Researcher: The target is the energy transducer TonB from Burkholderiales: MASHRFSLALTGSLLATLAFTTAVPAQAQTAQAAAVSSAETPKAYKVDAARHIYRVYADKIFKGKLPPLVHAIVVLEVDLDANGQVRDILMIRVPTHAPDVTATVRKMIQAASPLPAPRRLGGTKFTEVWLVDKSGRFQLDTLTEGQL

The starting nanobody is: DVQLVESGGGSVQAGGSLRLSCAASGKLPDTVVRGWFRQAPGKEREGVAAGMAISSYRYYADSVKGRFTVSLDNAENTVYLQMNSLKPEDTALYYCAAQDSQGGITLDPSHYDYWGQGTQVTVSS

Structure prediction before any mutation:
Amino acid sequence: MASHRFSLALTGSLLATLAFTTAVPAQAQTAQAAAVSSAETPKAYKVDAARHIYRVYADKIFKGKLPPLVHAIVVLEVDLDANGQVRDILMIRVPTHAPDVTATVRKMIQAASPLPAPRRLGGTKFTEVWLVDKSGRFQLDTLTEGQL
Amino acid sequence: DVQLVESGGGSVQAGGSLRLSCAASGKLPDTVVRGWFRQAPGKEREGVAAGMAISSYRYYADSVKGRFTVSLDNAENTVYLQMNSLKPEDTALYYCAAQDSQGGITLDPSHYDYWGQGTQVTVSS
């Protein structure tokens, strides 16, 4: 039972530690899979894009109906390549009283890239409205739960 | 330099319906917040409904939720107020308004820059 067994284990444990224990977990390969939208119209794709943003920022979504006064509204257009990479973000309406919200929303969209690949559309653009509460939580117009 | 003109006011019996229209003299972007306000005799002007054409979000005063609907037709440069199940308490001069500067969707009249002259709605019991 002696130390002679560690020649098996050379493999690794210690060794096995070296070569085989560096294997990438299976979960990592599924995380690499690019999300792909099956949407056939820009309108349907907008829903897939909005759901992706909600998945990425689940902890920042304003749950439930929005309070009486929406603190800040950002209207923007996202330009995507055929792989869902964000090429550009055009700010159409920005909250002049809350410029920090504009900067935050831009960074959030950039960090959520790539969005689901618009496979059936190729490169595409979509307009979205970010309804931002004073808490910093948000709803997207596409998925809004509406007024309280 | 934007002129707003309301129409569609009139007299109805309680339970009736009216549809107000508000045309703008110039093309307003679909990102402009448009609102409806009202003022009854002896009362302060109060917000009724607000929205913007590019957003599906609408905001209503509690007293009109479920009875009134604001809609925006950007192609016709017009905002509408459909008023159903009218009550005598809805009797007022109704104004449409638009923001010039960017702000929230709100029923606070101080956030609105352009105003119409108003159209009278009278609801008899």
């Amino acid at each position: 039972m002696a130390s002679h067994r560690f020649s098996l284990a050379l493999t690794g444990s210690l060794l096995a530690t070296l070569a085989f224990t560096t294997a990438v977990p299976a979960q990592a390969q599924t995380a690499q899979a690019a999300a792909v939208s099956s949407a056939e119209t820009p309108k349907a794709y907008k829903v897939d894009a909005a759901r992706h943003i909600y998945r990425v920022y689940a902890d920042k979504i304003f749950k439930g109906k929005l309070p009486p006064l929406v603190h800040a509204i950002v209207v923007l257009e996202v330009d995507l390549d055929a792989n869902g990479q964000v090429r550009d973000i055009l700010m159409i309406r920005v909250p002049t009283h809350a410029p920090d919200v504009t900067a935050t929303v831009r960074k959030m969209i950039q960090a959520a890239s790539p969005l689901p690949a618009p496979r059936r559309l190729g490169g595409t653009k979509f307009t979205e409205v970010w309804l931002v509460d004073k808490s910093g939580r948000f709803q997207l117009d596409t998925l809004t739960e509406g007024q309280l | 330099d934007v002129q707003l003109v309301e129409s569609g006011g009139g007299s109805v019996q309680a339970g009736g319906s009216l549809r107000l229209s508000c045309a703008a003299s110039g093309k307003l972007p679909d990102t402009v917040v448009r609102g409806w306000f009202r003022q009854a005799p002896g009362k302060e002007r109060e917000g009724v409904a607000a929205g913007m054409a590019i957003s599906s979000y609408r905001y209503y005063a509690d007293s009109v939720k479920g009875r009134f609907t604001v809609s925006l037709d950007n192609a016709e440069n017009t905002v509408y107020l459909q008023m159903n199940s009218l009550k005598p308490e809805d009797t007022a001069l109704y104004y449409c308004a638009a923001q010039d500067s960017q702000g929230g969707i709100t029923l606070d009249p101080s956030h609105y820059d352009y105003w119409g002259q108003g159209t009278q709605v009278t609801v008899s019991s």

Where do they meet?

Modeller: On a strand surface carrying the target's I73, V75, R93, T127, V129 and L131, and on loops bearing P68, V70, D141 and Q147. The structures and outcomes here are all computed, with nothing measured. Numbering runs sequentially along each chain, not by an antibody scheme. Swapped residues are the binder's, and their partners the target's.

Researcher: Round one is Y57->F in CDR2. The tyrosine lies against L66, V70, L131, G146 and Q147, and its backbone hydrogen-bonds to D141.

Modeller: Predicted binding is unchanged, so the start remains the current lead. Phenylalanine loses the backbone bond but keeps the packing, suggesting that the ring matters most in this pose.

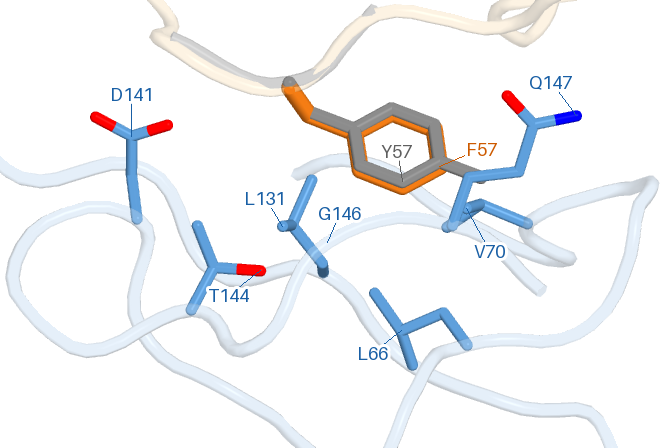
Y57->F near L66, V70 and L131, with the old side chain gray, the new one orange and target residues blue. These views use one predicted model apiece and draw its polar contacts as dashes; the description keeps to bonds found in a majority of the models.

Researcher: What about T31->D, S55->K and Y57->I together? T31 in CDR1 rests on V75 and R93, while S55 in CDR2 touches V129 and hydrogen-bonds to D141.

Modeller: The set is predicted to be severely damaging, with no reliable pose. Adding charges beside valines and removing the ring could each contribute.

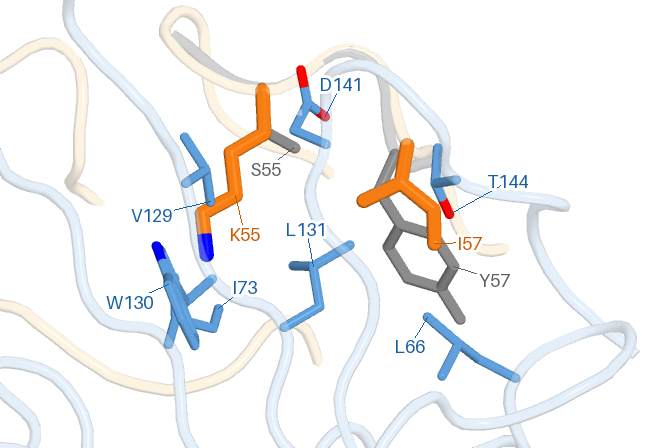
Y57->I and S55->K near V129, L131 and D141, with the variant laid onto the earlier design's pose.

Researcher: And S55->D alone, at that contact with V129 and D141?

Modeller: The modelled interaction gets much weaker, and the binder's placement becomes uncertain. A carboxylate probably repels D141 and fits poorly against nonpolar V129.

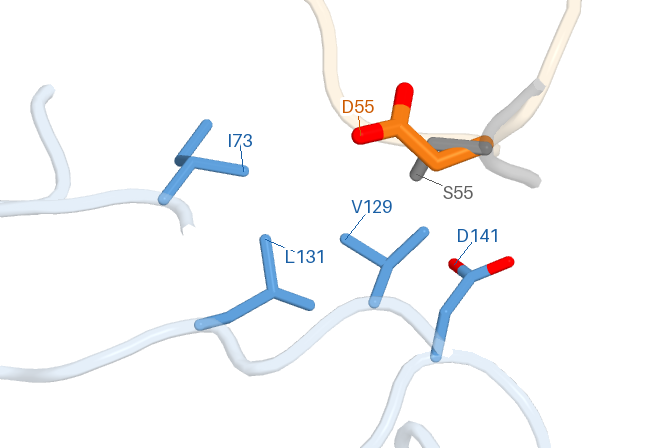
S55->D near V129, L131 and D141.

Researcher: I54->T changes a CDR2 residue nestled against V75 and T127.

Modeller: It is predicted to be tolerated, without gain. Threonine only grazes V75, V129 and D141, so the isoleucine's close packing seems dispensable.

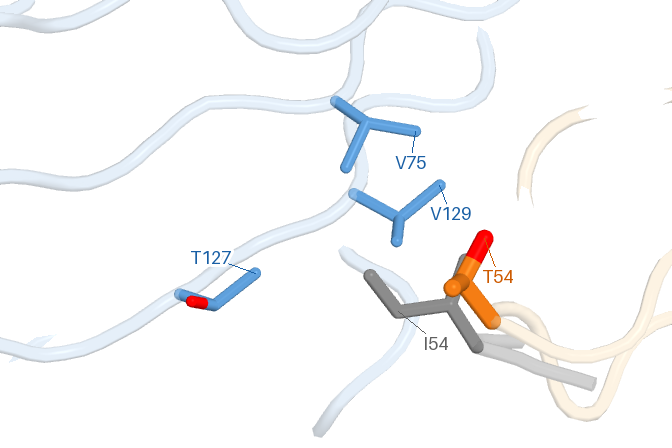
I54->T near V75, T127 and V129.

Researcher: In CDR3, the backbone of G103 hydrogen-bonds to R93. How does G103->S fare?

Modeller: The calculation has no real preference. Serine keeps that bond, which needs no particular side chain.

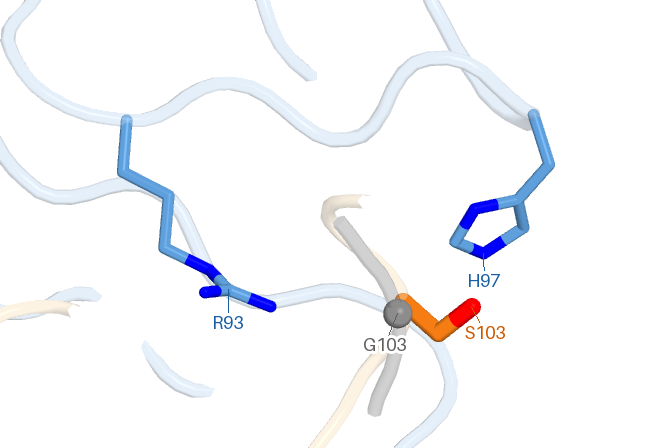
G103->S near R93 and H97.

Researcher: What does T31->D do by itself, against V75 and R93?

Modeller: Predicted binding is reduced, and no dependable pose emerges. Aspartate might pair with arginine, but burying its charge against V75 may cost more.

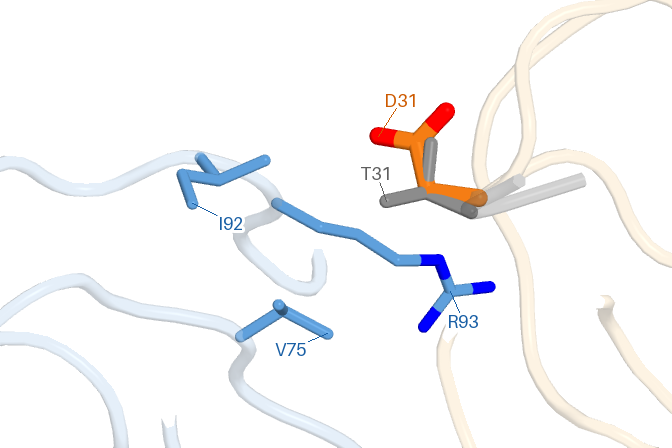
T31->D near V75, I92 and R93.

Researcher: Y57->S replaces the ring lying on L66, V70 and L131.

Modeller: That is computed to be unfavorable, leaving the pose unresolved. Serine presumably cannot cover the nonpolar patch as either aromatic ring does.

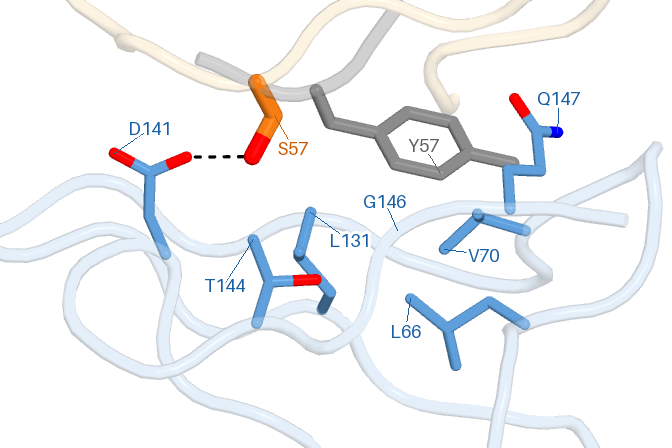
Y57->S near L66, V70 and L131.

Researcher: Next is Q102->H in CDR3, where glutamine leans on R93.

Modeller: Predicted binding stays level. Histidine touches R93, V94 and T96 and hydrogen-bonds to V94's backbone, but the binder's Y57 loses its D141 bond, perhaps offsetting that. The start is still the current lead.

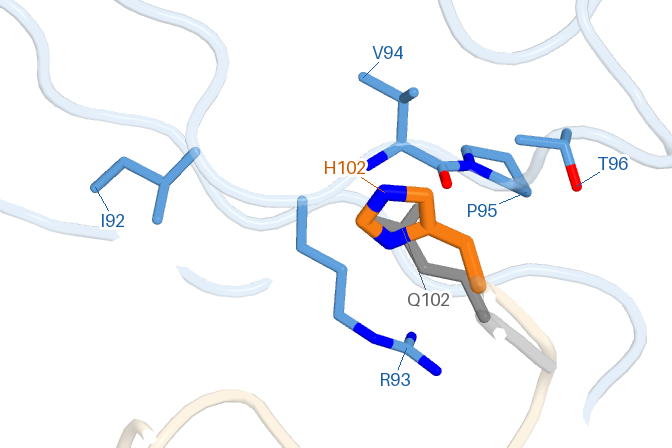
Q102->H near R93, V94 and T96.

Researcher: And S56->T? This CDR2 serine hydrogen-bonds to D141 through both backbone and side chain.

Modeller: The swap is predicted to be advantageous and enters the current lead. Threonine keeps the bonding and also packs against D141, probably through its added methyl.

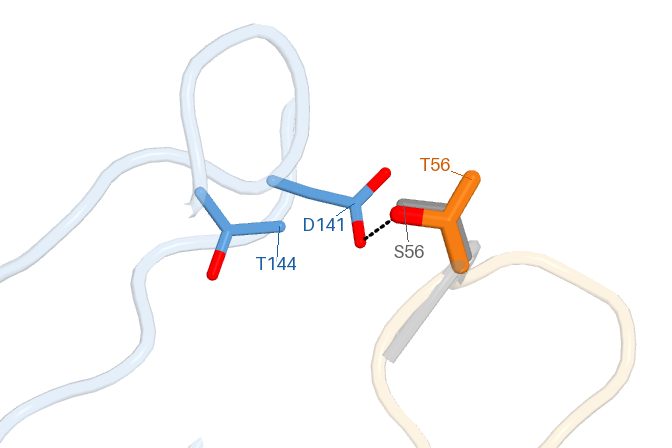
S56->T near D141 and T144.

Researcher: Consider Q102->E, G104->A and T106->V in CDR3. Q102 now touches R93 and bonds to V94's backbone, G104 skims V70, I73 and R93, and T106 brushes L69.

Modeller: Together they are computed to be neutral and are set aside. A104 reaches H97, but E102 sits loosely and V106 has no lasting partner, so gains and losses may cancel.

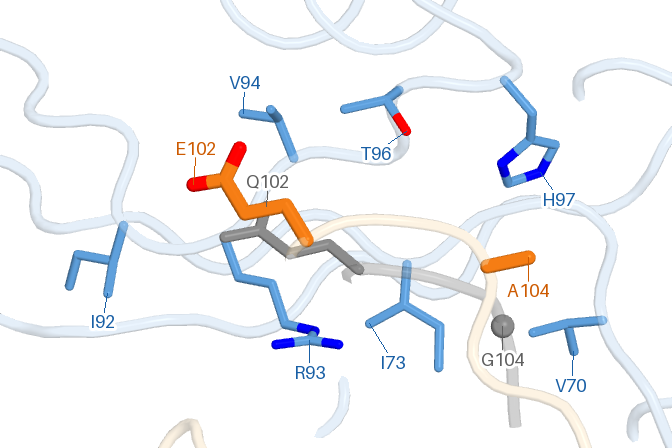
Q102->E and G104->A near R93, V94 and H97.

Researcher: Y59->I alters a CDR2 tyrosine that touches P68 and Q147 and hydrogen-bonds to P68's backbone.

Modeller: Predicted binding is improved, and I59 joins T56 in the current lead. Isoleucine keeps the packing without the hydrogen bond. The binder's Q99 gains a bond to R93, and its Q102 a backbone bond to T96, so the benefit may be indirect.

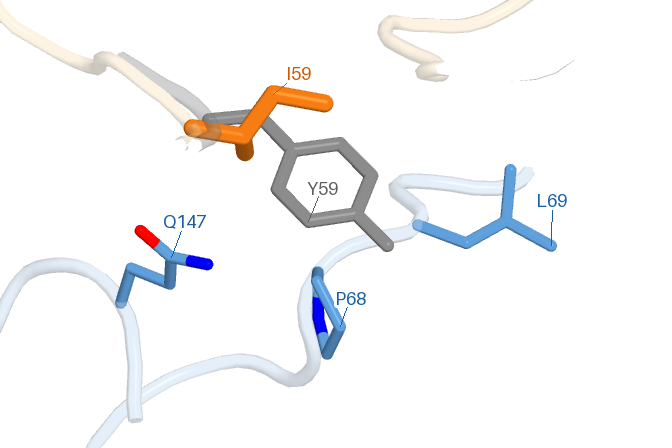
Y59->I near P68, L69 and Q147.

Researcher: What of M52->A, I59->L and S101->I? M52 in CDR2 rests on I73, I59 on P68 and Q147, and S101 in CDR3 just reaches R93.

Modeller: The calculation strongly disfavors them and finds no trustworthy pose. Shortening M52 could leave a gap over I73, but the swaps' effects cannot be separated.

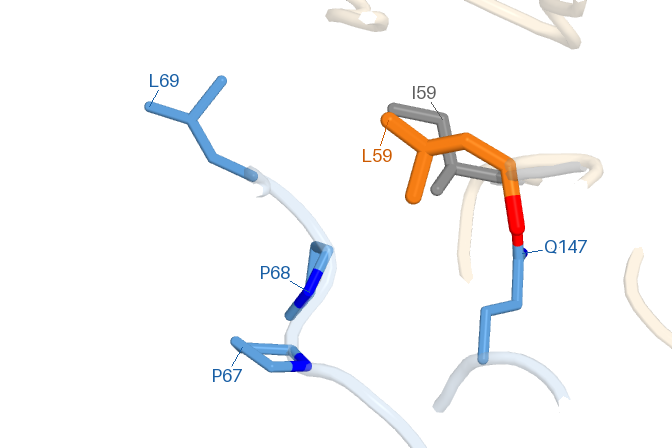
I59->L near P68, L69 and Q147.

Researcher: Then Q102->K. Here glutamine lies along R93 through T96, with hydrogen bonds to R93, T96 and H97.

Modeller: It is predicted to be tolerated, but is not kept. Lysine makes only glancing contact with R93 and T96, suggesting that glutamine's network contributes less than it appears to.

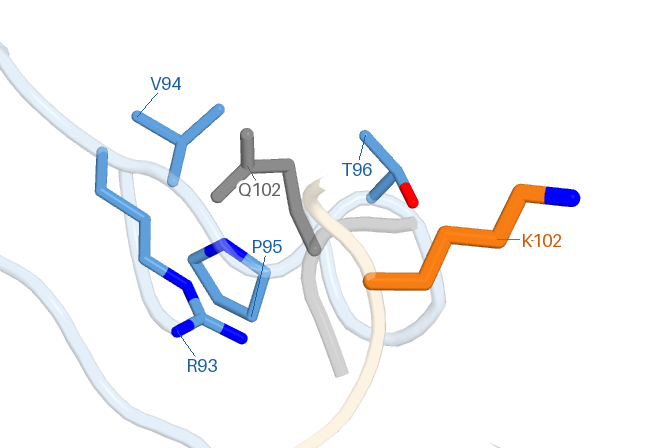
Q102->K near R93, V94 and T96.

Researcher: Suppose T56->S, Q102->F and G103->R come together. T56 bonds to D141, Q102 has that same network, and G103's backbone bonds to R93.

Modeller: The modelled interaction holds steady, and the current lead stands. S56 retains the D141 bonds, F102 settles on I73, R93 and V94, and R103 finds no stable partner. New packing may compensate for lost hydrogen bonds.

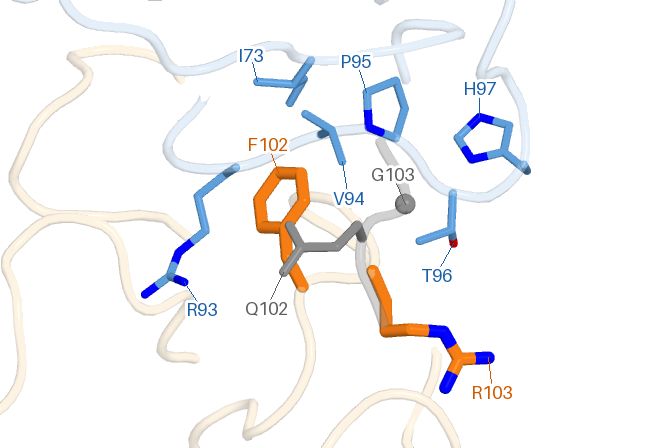
Q102->F and G103->R near I73, R93 and V94.

Researcher: How about G104->Y? The glycine passes lightly by V70 through I73, R93 and H97.

Modeller: It is computed to be favorable, so the current lead gains Y104. The ring packs on H97. In CDR2, Y57 now hydrogen-bonds to the target's V70 backbone and touches I73, while R58's backbone bonds to Q147. Both the ring contact and this resettling may help.

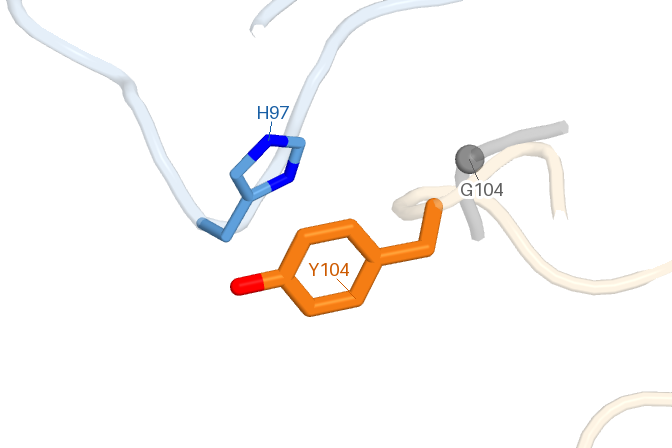
G104->Y beside H97, with the old binder laid onto the new pose.

Researcher: What does Y57->F do on this background? Besides bonding to V70, the tyrosine touches V70, I73, L131 and Q147.

Modeller: Predicted binding is sharply reduced. Phenylalanine returns to the starting contacts, including L66, G146 and D141, and the binder's R58 loses its Q147 bond. The hydroxyl, expendable earlier, apparently anchors the new arrangement.

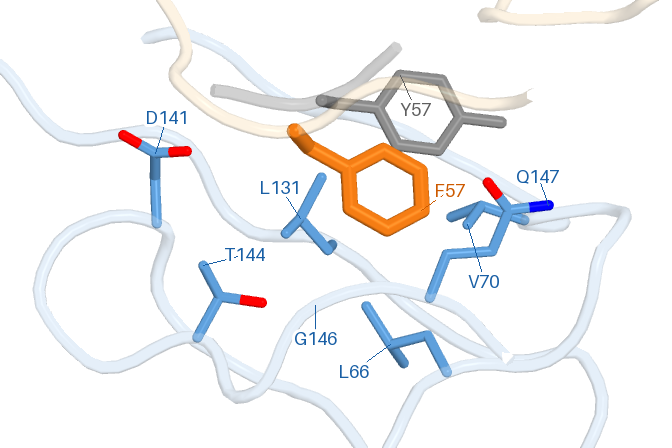
Y57->F near V70, L131 and Q147.

Researcher: And Y57->F with I59->Y and Q102->E? Y57 has those same contacts, I59 now rests on L69, and Q102 touches R93 and bonds to the backbones of I92 and V94.

Modeller: The combination is predicted to be highly damaging. F57 lies on L66, V70 and Q147, Y59 bonds to V70 and Q147, and E102 hardly engages. The missing Y57 hydroxyl could be enough to explain it, given the previous round.

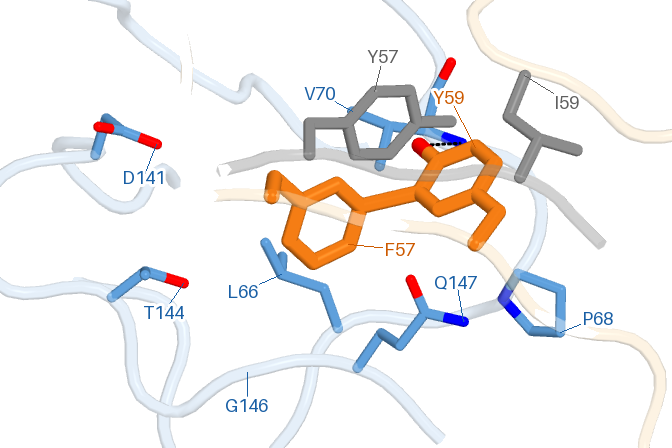
Y57->F and I59->Y near P68, V70 and Q147.

Researcher: Take S55->G, D100->T and S101->N. S55 touches V129 and bonds to D141. In CDR3, D100 has no regular partner and S101's backbone bonds to R93.

Modeller: The modelled interaction gets stronger, and all three enter the current lead. G55 only skirts V129 and D141, N101 grazes R93, and T100 stays unengaged, while the binder's T31 regains V75 and R93. These contacts do not clearly explain the gain, and no swap can be credited alone.

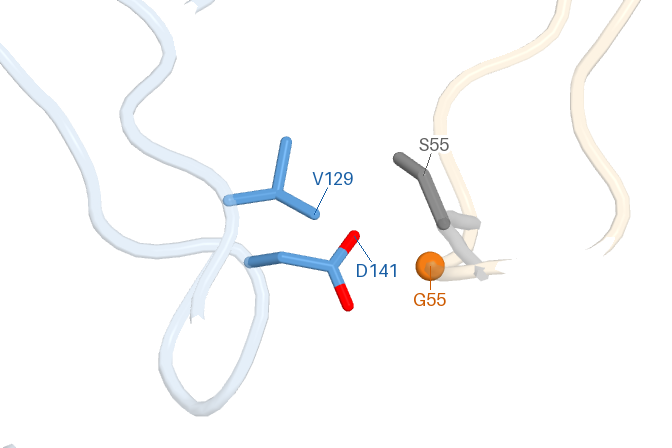
S55->G near V129 and D141.

Researcher: Which design is best overall?

Modeller: That one, carrying G55, T56, I59, T100, N101 and Y104. Its interface is confidently modelled, and its predicted binding is far better than the start's: DVQLVESGGGSVQAGGSLRLSCAASGKLPDTVVRGWFRQAPGKEREGVAAGMAIGTYRIYADSVKGRFTVSLDNAENTVYLQMNSLKPEDTALYYCAAQTNQGYITLDPSHYDYWGQGTQVTVSS

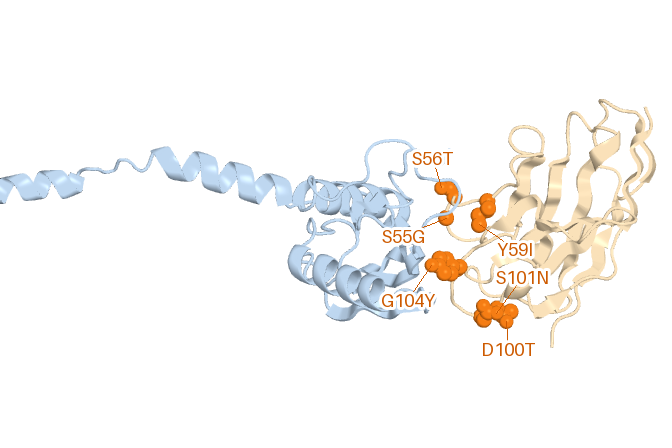
The whole final complex, with the target pale blue, the binder pale orange and side chains that differ from the start as orange spheres.

Researcher: So what does this target want from a binder?

Modeller: The predictions favor an interface centered on CDR2. Binder position 57 suits tyrosine, with its ring over the target's V70, I73 and L131 and its hydroxyl bonding to the loop backbone. Beside it, they favor threonine at 56 to hold D141, isoleucine at 59 against L69, and a small uncharged residue at 55. In CDR3, tyrosine at 104 covers H97 and I105 rests on I73. Binder positions 54, 102 and 103 appear more forgiving.

The predictions argue against aspartate at 55 near D141, aspartate at 31 near V75, and shrinking 57 to serine. They also disfavor removing the Y57 hydroxyl once Y104 is present, so a swap tolerated in one design needs rechecking in the next.